# Nanobody design review: a spiralian STI1 domain-containing protein

The target is a STI1 domain-containing protein from Spiralia, and the sequence used here may be just one domain of it.

Target sequence: MKETTKAAVAYQKAMELDPNCQEAIDGYRKATMAESSDPESIKRRAMNDPEVQQILGDPAMQMILQQMSKEPAAVREHLKNPEIAAKIQKLMEMGIIAIH

Starting nanobody (VHH): QVQLVESGGGLVQAGGSLRLSCTASGYDGPLDVMAWYRQAPGKERELVAAISTEGNTLYADSVKGRFTISRDNTKNTVSLQMDSLKPEDTAVYYCNAYNYDDYLGELEPFWGQGTQVTVSS

A model of the two together, with the target as the first chain:
């Protein structure tokens, strides 16, 4: 079971502003680590995953991630594009963005 | 409460066809994204096909022209018609769906338990 804390939400918002910011990625993992495995292993897997790096480096994806807590209705509109939806699924699976 | 139940897997000869189906129960309204993933022994799980509420589709290159994804938004059912099957298509196929929860502003993913597809030579 995964629980999203106020700290995890704050780091997720920071990743929306700069998805390549290592501090935000590290902070999100630290804020959720009570329910997760070794934080350094998670960080290494995410940083060493070429697909994750490509997703987080994509300006269109950066804009979408920035919108997720500011403009909730815009997120659903983006999910109509299945390529974007698949990338979001990858980020959820890797624990980079918060899930319900 | 939400459960995804797959059906339609099985054993088929190369060149044959199968139709997978998955129904999401316990959810009111259409799920934002429905998809099929697969995982073969010794390989990572991969996207096979995805479909939005409006019917926009995405296919993995390896299945384009052979597989067709479709959905019924009223029943929250997603189907995968698999034609011209190859031994390389042998895998456990997983139904996947998720929704954006407007009230909480969060994503809510769901996975099925998987169904085996085996394509013999």
């Amino acid at each position: 079971m995964k629980e999203t804390t106020k700290a995890a939400v704050a780091y997720q918002k920071a990743m929306e502003l700069d998805p390549n910011c290592q501090e935000a990625i590290d902070g999100y993992r630290k804020a959720t680590m009570a329910e997760s495995s070794d934080p350094e292993s998670i960080k290494r897997r995410a940083m060493n995953d070429p697909e994750v790096q490509q997703i987080l480096g994509d300006p269109a994806m950066q804009m979408i991630l920035q919108q997720m807590s500011k403009e909730p209705a815009a997120v659903r509109e983006h999910l109509k594009n299945p390529e974007i939806a698949a990338k979001i699924q990858k980020l959820m699976e890797m624990g980079i963005i918060a899930i319900h | 409460q939400v459960q995804l139940v797959e059906s339609g897997g099985g054993l088929v000869q190369a060149g044959g066809s199968l139709r997978l189906s998955c129904t999401a129960s316990g959810y009111d309204g259409p799920l934002d994204v429905m998809a099929w993933y697969r995982q073969a022994p010794g390989k990572e799980r991969e996207l096979v096909a995805a479909i939005s509420t409006e019917g926009n589709t995405l296919y993995a290159d390896s299945v384009k022209g052979r597989f067709t994804i479709s959905r019924d938004n009223t029943k929250n059912t997603v189907s995968l018609q698999m034609d011209s099957l190859k031994p390389e298509d042998t895998a456990v196929y997983y139904c996947n769906a998720y929704n954006y929860d407007d009230y909480l502003g969060e994503l809510e993913p769901f996975w099925g338990q998987g169904t085996q597809v085996t394509v013999s030579s």

The site is mostly helical. The starting binder covers the target's nonpolar V75, L79, A85, I88 and M92, the nearby charges R76, K80 and E93, and the tail residues I99 and H100. Residues are numbered sequentially along each chain, with no antibody numbering scheme.

All structures and effects on binding described here are a model's estimates, plausible but never measured. Each trial edits the current lead, initially the starting nanobody, and edits carry forward only where stated.

## 1. E54A and N96T

The binder's E54, in CDR2, lies against the target's K80 and forms a salt bridge with it, while N96, in CDR3, only grazes the target's Q89. In the presence of E54A and N96T, predicted binding appears greatly diminished. The model finds no reliable pose. Alanine cannot pair with lysine, which is a plausible cause, but the paired edits leave N96T's share unknown.

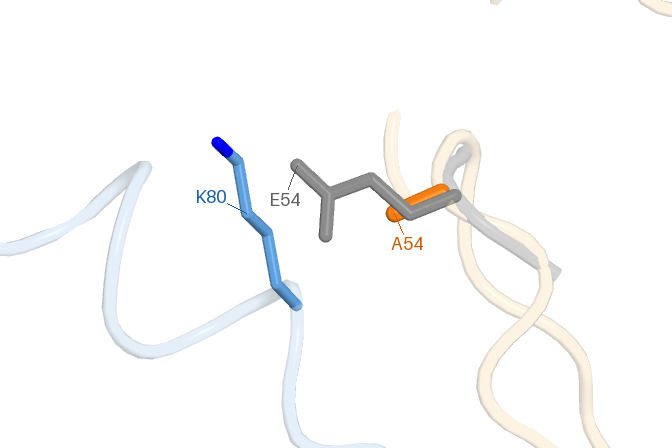
E54A near the target's K80, overlaid on the starting pose, with the old side chain in gray, the new one in orange and target residues in blue. Throughout, dashed lines are the polar contacts of just the one model drawn; a bond that most other predictions lack is treated as absent in the text.

## 2. L58S and D102N

CDR2's L58 rests on the target's P82 and E83, and CDR3's D102 forms a salt bridge with the target's R76. In the event of L58S and D102N, predicted affinity falls sharply. No dependable placement emerges. Serine gives up nonpolar surface and asparagine gives up the charge, so either could be responsible.

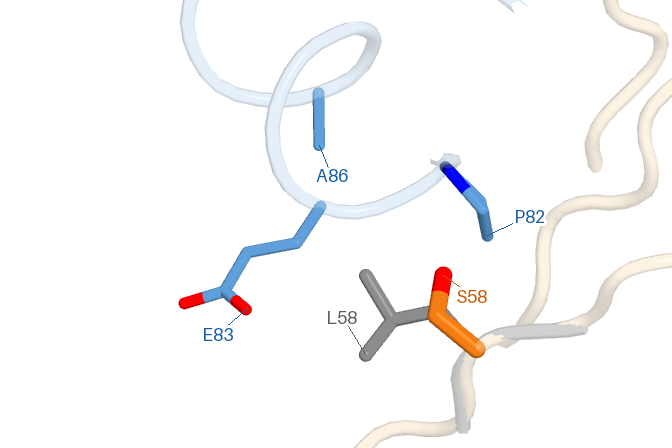
L58S overlaid on the starting pose, with the target's P82, E83 and A86.

## 3. L104F and P109R

Both edits are in CDR3, where L104 touches the target's H100 and P109 touches its I99. The L104F and P109R variant's modelled binding underperforms the current lead by a wide margin. Its position on the target is uncertain. Replacing a rigid proline with a long, charged arginine may unsettle the loop, though the bulkier phenylalanine could also contribute.

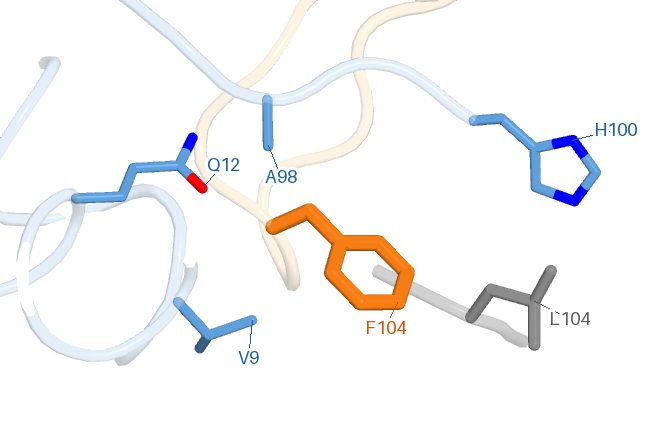
L104F overlaid on the starting pose, with the target's V9, Q12, A98 and H100.

## 4. N56R

N56, in CDR2, hydrogen-bonds to the backbone of the target's K80 and sits against its P82. With N56R in place, the binder is predicted to fall far short of the current lead. The complex has no well-defined geometry. A short amide suits a close approach to backbone, whereas arginine probably overreaches and brings positive charge near the target's lysine.

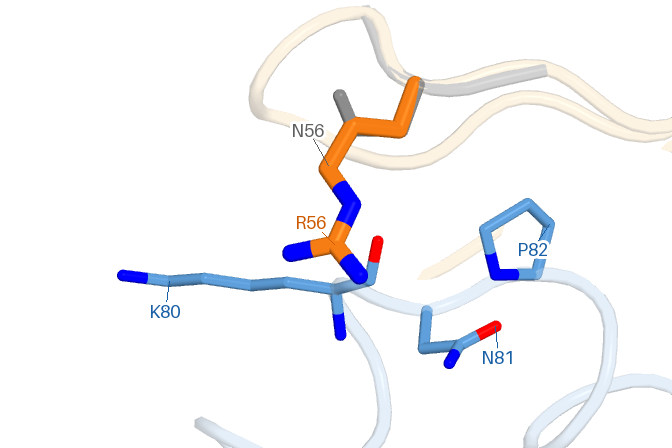
N56R overlaid on the starting pose, with the target's K80, N81 and P82.

## 5. Y100K

CDR3's Y100 lays its ring on the target's P72 and V75 and hydrogen-bonds to the backbone of its M68. The tyrosine's own backbone bonds to the target's R76. After Y100K, the binder is expected to hold the target much more loosely than the current lead does. No convincing pose remains. Lysine lacks the broad ring face and adds a positive charge near R76, both likely drawbacks.

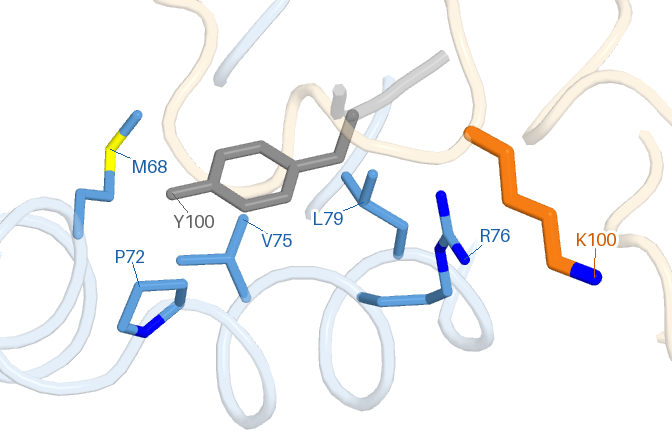
Y100K overlaid on the starting pose, with the target's M68, P72, V75, R76 and L79.

## 6. L58F

This edit puts an aromatic ring in place of the CDR2 leucine that covers the target's P82 and E83. The L58F variant is predicted to bind far less tightly than the current lead. The model cannot settle on a placement. Phenylalanine is also nonpolar, so leucine's size and branched shape may be what matter, consistent with the serine pair in trial 2.

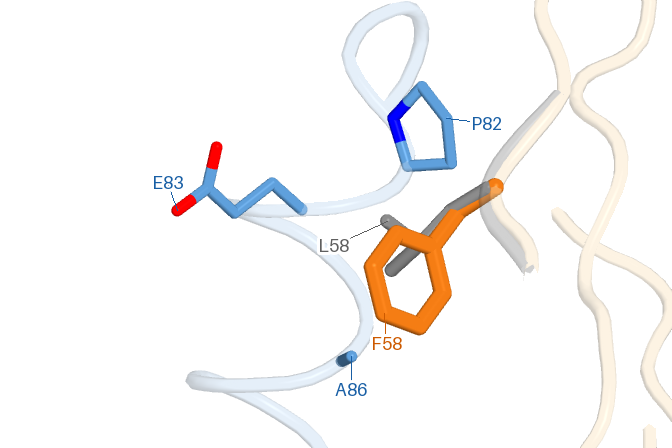
L58F overlaid on the starting pose, with the target's P82, E83 and A86.

## 7. L107F

CDR3's L107 contacts the target's M68 and M92 and shares a backbone-to-backbone hydrogen bond with its H100. In the presence of L107F, modelled binding appears much weaker. No pose can be trusted. A rigid ring may fit poorly against the methionines and push the two backbones apart.

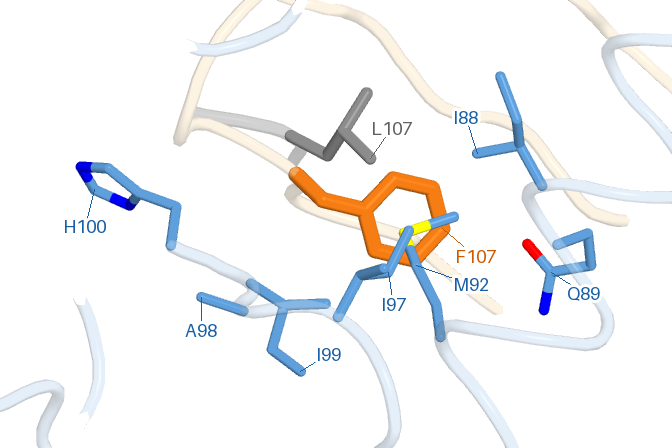
L107F overlaid on the starting pose, with the target's I88, Q89, M92 and I97 through H100.

## 8. N99I and L104V

In CDR3, N99 only brushes the target's R76, and L104 leans on the target's H100. In the event of N99I and L104V, computed affinity drops steeply. The binder has no clear placement, and such modest original contacts do little to explain why. Both new side chains branch close to the backbone and might alter the loop's shape.

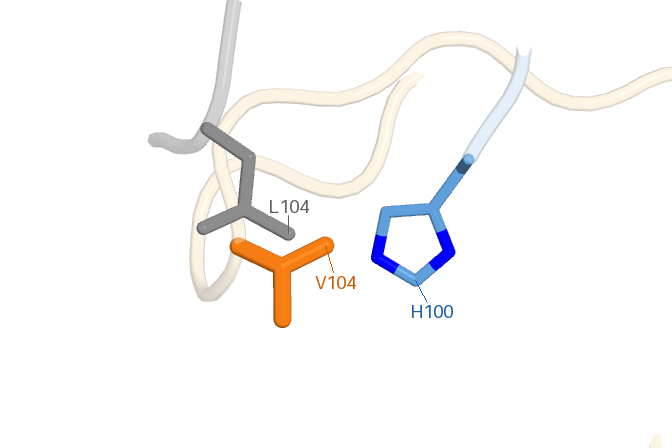
L104V overlaid on the starting pose, with the target's H100.

## 9. L107P

Proline replaces the CDR3 leucine that meets the target's M68 and M92 and bonds to the backbone of its H100. The L107P variant's predicted binding trails the current lead by a long way. The model gives no credible complex. Proline has less reach, restricts the backbone and lacks an amide hydrogen. Together with L107F, this suggests the spot needs a flexible aliphatic side chain on an ordinary backbone.

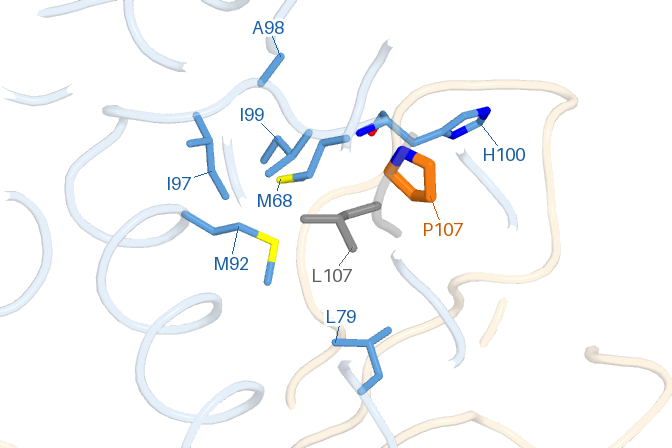
L107P overlaid on the starting pose, with the target's M68, L79, M92 and I97 through H100.

## 10. Y100F

The binder's Y100 covers the target's P72 and V75 and bonds to the backbone of its M68. This edit removes only the hydroxyl. With Y100F in place, the binder does much worse than the current lead in the prediction. Its pose becomes indeterminate. The hydroxyl's bond may help secure this particular design, although so many large losses also suggest that the starting pose is easily upset.

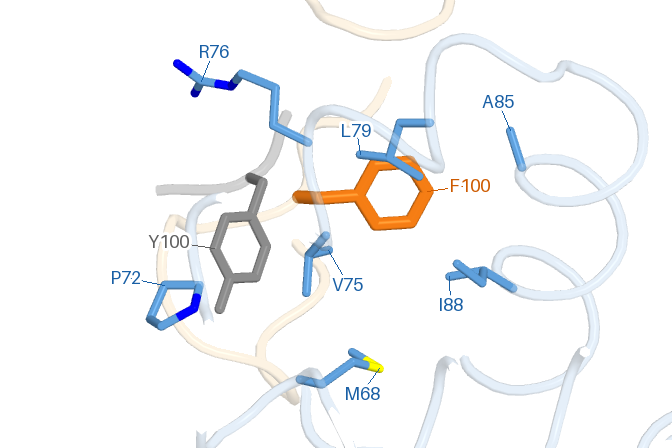
Y100F overlaid on the starting pose, with the target's M68, P72, V75, R76, L79, A85 and I88.

## 11. Y98E and D101N

CDR3's Y98 sits among the target's L79, A85, I88 and M92 and hydrogen-bonds to the A85 backbone. The binder's D101 makes only glancing contact with the target's H100. After Y98E and D101N, the binder is expected to hold on more loosely than the current lead does.

It adopts a different pose, with E98 forming a salt bridge to the target's K30 and N101 just reaching the target's D49. A carboxylate is costly to bury in a nonpolar patch, which may explain the move, though D101N's part is not isolated.

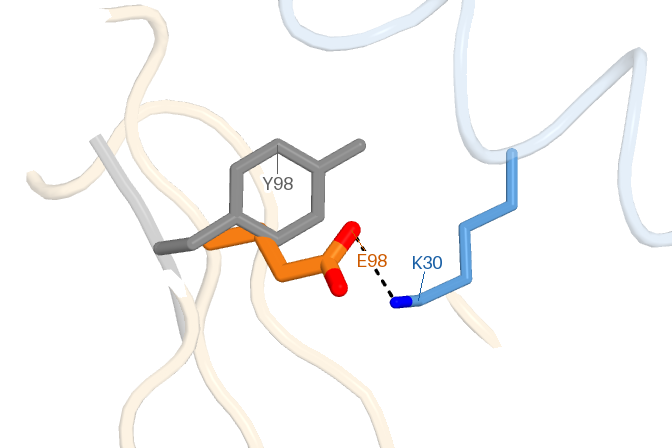
Y98E and the target's K30, with the earlier binder superposed on the variant's pose.

## 12. Y100A

Alanine strips the ring and hydroxyl from the binder's Y100, the groups that meet the target's P72, V75 and M68. The Y100A variant is computed to bind far less tightly than the current lead. No reliable arrangement is found. A methyl group probably leaves this surface uncovered, and alanine, lysine and phenylalanine all offer less than tyrosine's ring plus polar group.

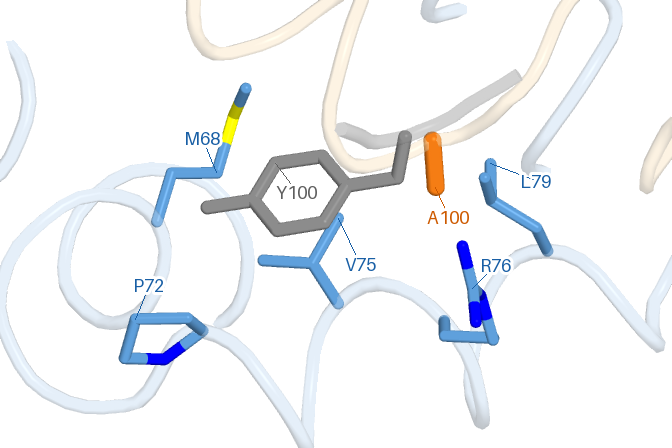
Y100A overlaid on the starting pose, with the target's M68, P72, V75, R76 and L79.

## 13. E106T

CDR3's E106 lies against the target's H100, at the end of the chain. In the presence of E106T, predicted binding appears severely reduced. The model cannot place the binder with confidence. Threonine may be too short to reach the histidine or may bend the loop differently, but one contact does not readily explain so large a loss.

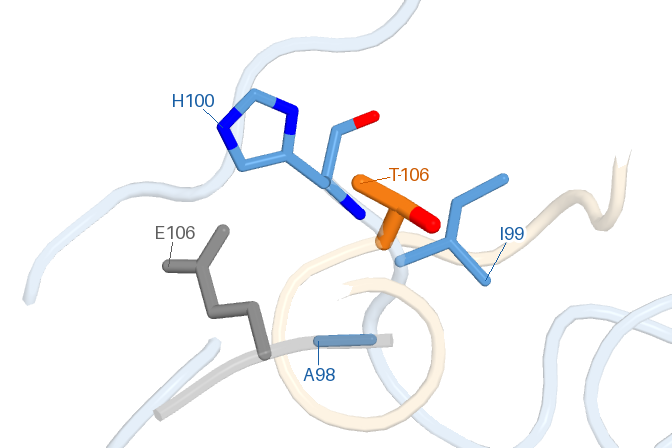
E106T overlaid on the starting pose, with the target's A98, I99 and H100.

## 14. Y98L

Leucine replaces the CDR3 tyrosine that contacts the target's L79, A85, I88 and M92 and bonds to the A85 backbone. In the event of Y98L, affinity is predicted to increase, and this variant becomes the current lead.

L98 keeps the target's L79, A85 and I88 and adds Q89, giving up M92 and the hydrogen bond. Its neighbours adjust: the binder's N96 now hydrogen-bonds to the target's Q89, Y100 reaches A73 and P109 meets M92. Meanwhile the binder's L104 leaves the target's H100, and L107 loses both M68 and its backbone bond to H100.

The likely explanation is that a smaller, still nonpolar side chain lets CDR3 settle better against the helices. That also fits trial 11, where the variant with a charge here left the patch.

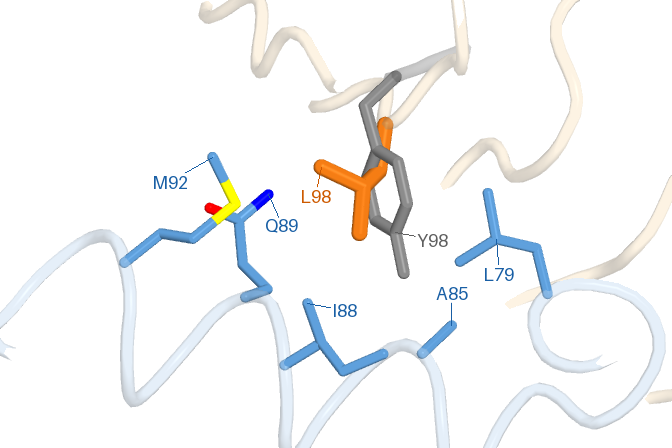
Y98L among the target's L79, A85, I88, Q89 and M92, with the earlier binder superposed on the variant's pose.

## 15. D32P

CDR1's D32 forms a salt bridge with the target's R76 and touches its L79. The D32P variant's modelled binding underperforms the current lead.

P32 only skims the target's R76, L79 and K80. The binder's N56 loses its bond to the target's K80, L98 loses Q89 and Y100 loses A73, while E54 comes close to the like-charged E77. New contacts from the binder's N99 to the target's R76 and from L107 to M68 evidently do not compensate. The aspartate probably helps position the neighbouring loops as well as pairing with the arginine.

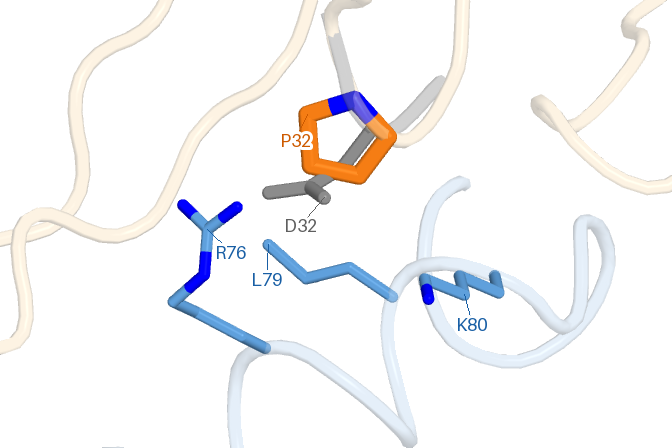
D32P near the target's R76, L79 and K80, with the earlier binder superposed on the variant's pose.

## 16. D32E and Y100K

The binder's D32 pairs with the target's R76, while Y100 now covers the target's P72, A73 and V75 and bonds to R76 through its own backbone. With D32E and Y100K in place, the binder is predicted to perform far below the current lead.

E32 preserves the salt bridge and the contact with the target's L79. K100 keeps the backbone bond and P72 but loses A73 and V75, and the binder's L98 slips off the target's Q89. Lysine is the likelier culprit, given trial 5, although the longer acid is never tested alone.

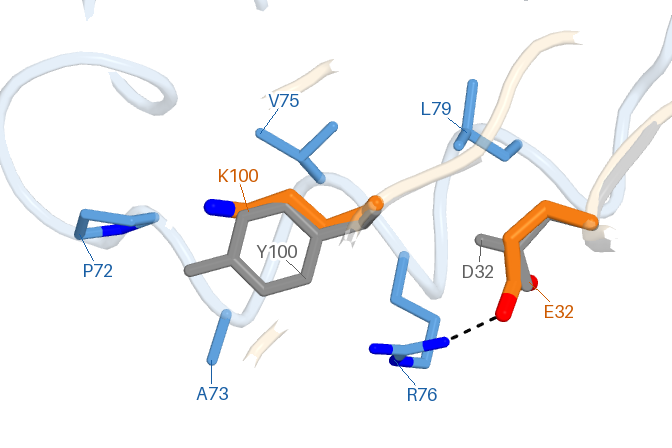
Y100K and D32E with the target's P72, A73, V75, R76 and L79.

## 17. Y100W and E108Q

In CDR3, Y100 spans the target's P72, A73 and V75, while E108 has no consistent target contact in the current lead. After Y100W and E108Q, the binder is expected to hold the target more tightly than the current lead does. Both edits carry forward alongside Y98L.

W100 retains those contacts and the backbone bond to the target's R76, and now packs against that arginine too. Q108 remains without a steady partner. The framework's E44 comes near the target's D49, a potentially repulsive pairing. A broad indole plausibly suits this surface better than any smaller residue tried, but E108Q also removes a charge, so the gain belongs to the pair.

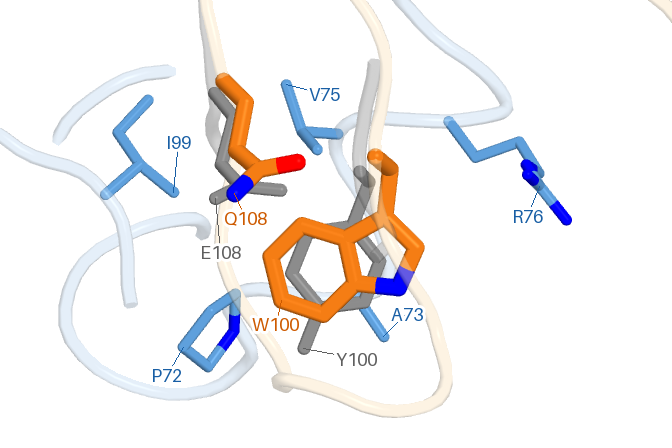
Y100W and E108Q with the target's P72, A73, V75, R76 and I99.

## 18. D32Y and N56G

The binder's D32 contacts the target's R76 and L79, with a salt bridge to the former, and N56 bonds to the target's K80 backbone while resting on P82. The D32Y and N56G variant is predicted to bind less tightly than the current lead.

The pose shifts. Y32 still touches both residues but cannot form the salt bridge, G56 loses the hydrogen bond and scarcely reaches P82, and W100 loses its backbone bond to R76. Removing two polar anchors probably lets the binder slide, though their separate costs are unknown.

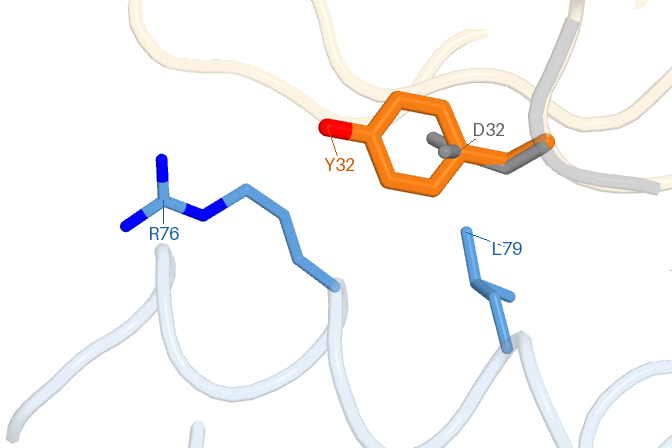
D32Y with the target's R76 and L79.

## 19. S52A

CDR2's S52 touches the target's K80 and hydrogen-bonds to its backbone. In the presence of S52A, predicted binding appears essentially unaffected, and the current lead stays. A52 keeps the contact without the bond. The hydroxyl seems dispensable, perhaps because the binder's E54 and N56 also hold this lysine.

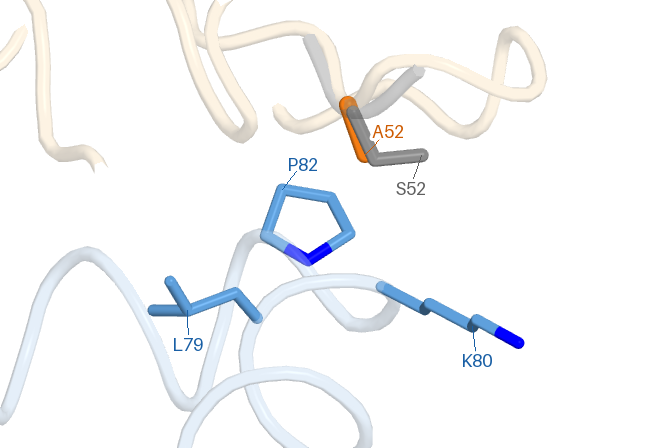
S52A with the target's L79, K80 and P82.

## The best design

The best design comes from trial 17 and carries Y98L, Y100W and E108Q. It is predicted to bind far better than the start, with a confidently modelled interface.

Final sequence: QVQLVESGGGLVQAGGSLRLSCTASGYDGPLDVMAWYRQAPGKERELVAAISTEGNTLYADSVKGRFTISRDNTKNTVSLQMDSLKPEDTAVYYCNALNWDDYLGELQPFWGQGTQVTVSS

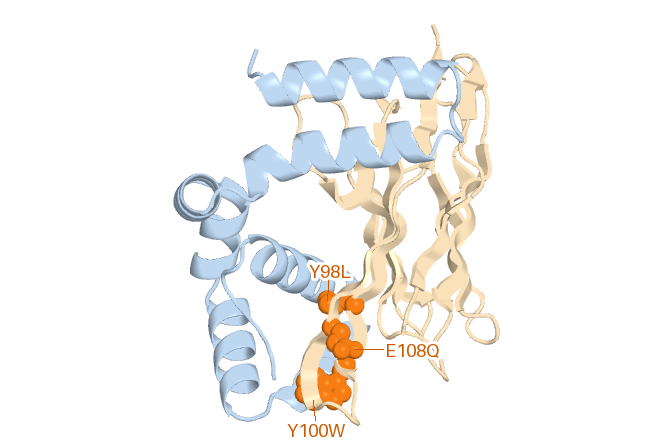
The final complex, with the target in pale blue, the binder in pale orange and side chains that differ from the start as orange spheres.

## What this target wants

The predictions favor nonpolar CDR3 side chains matched to the helical surface. At binder position 98, leucine suits the patch around the target's L79, A85 and Q89 better than tyrosine, and an acid looks unsuitable. Position 100 favors a large aromatic over the target's P72, A73, V75 and R76: tryptophan, tested only with E108Q, or tyrosine, but not lysine, alanine or, in the starting design, phenylalanine. Leucine is preferred to phenylalanine or proline at position 107, which finally meets the target's V75, M92 and I99, and to phenylalanine at position 58, over P82 and E83.

Around that core, the predictions favor keeping the binder's D32 and D102 opposite the target's R76, and E54 and N56 at K80, although D102 and E54 were changed only in paired edits. E106 is worth keeping beside the target's H100, while position 52 accepts serine or alanine. Added positive charge near the target's R76 or K80 is best avoided, as is proline at binder position 32.

The final model also uses the framework, with the binder's R45 pairing with the target's E93, E44 with K90, and V92 and Q116 resting on M15. No edit tests these contacts, or whether the closeness of the binder's E44 to the target's D49 carries a cost.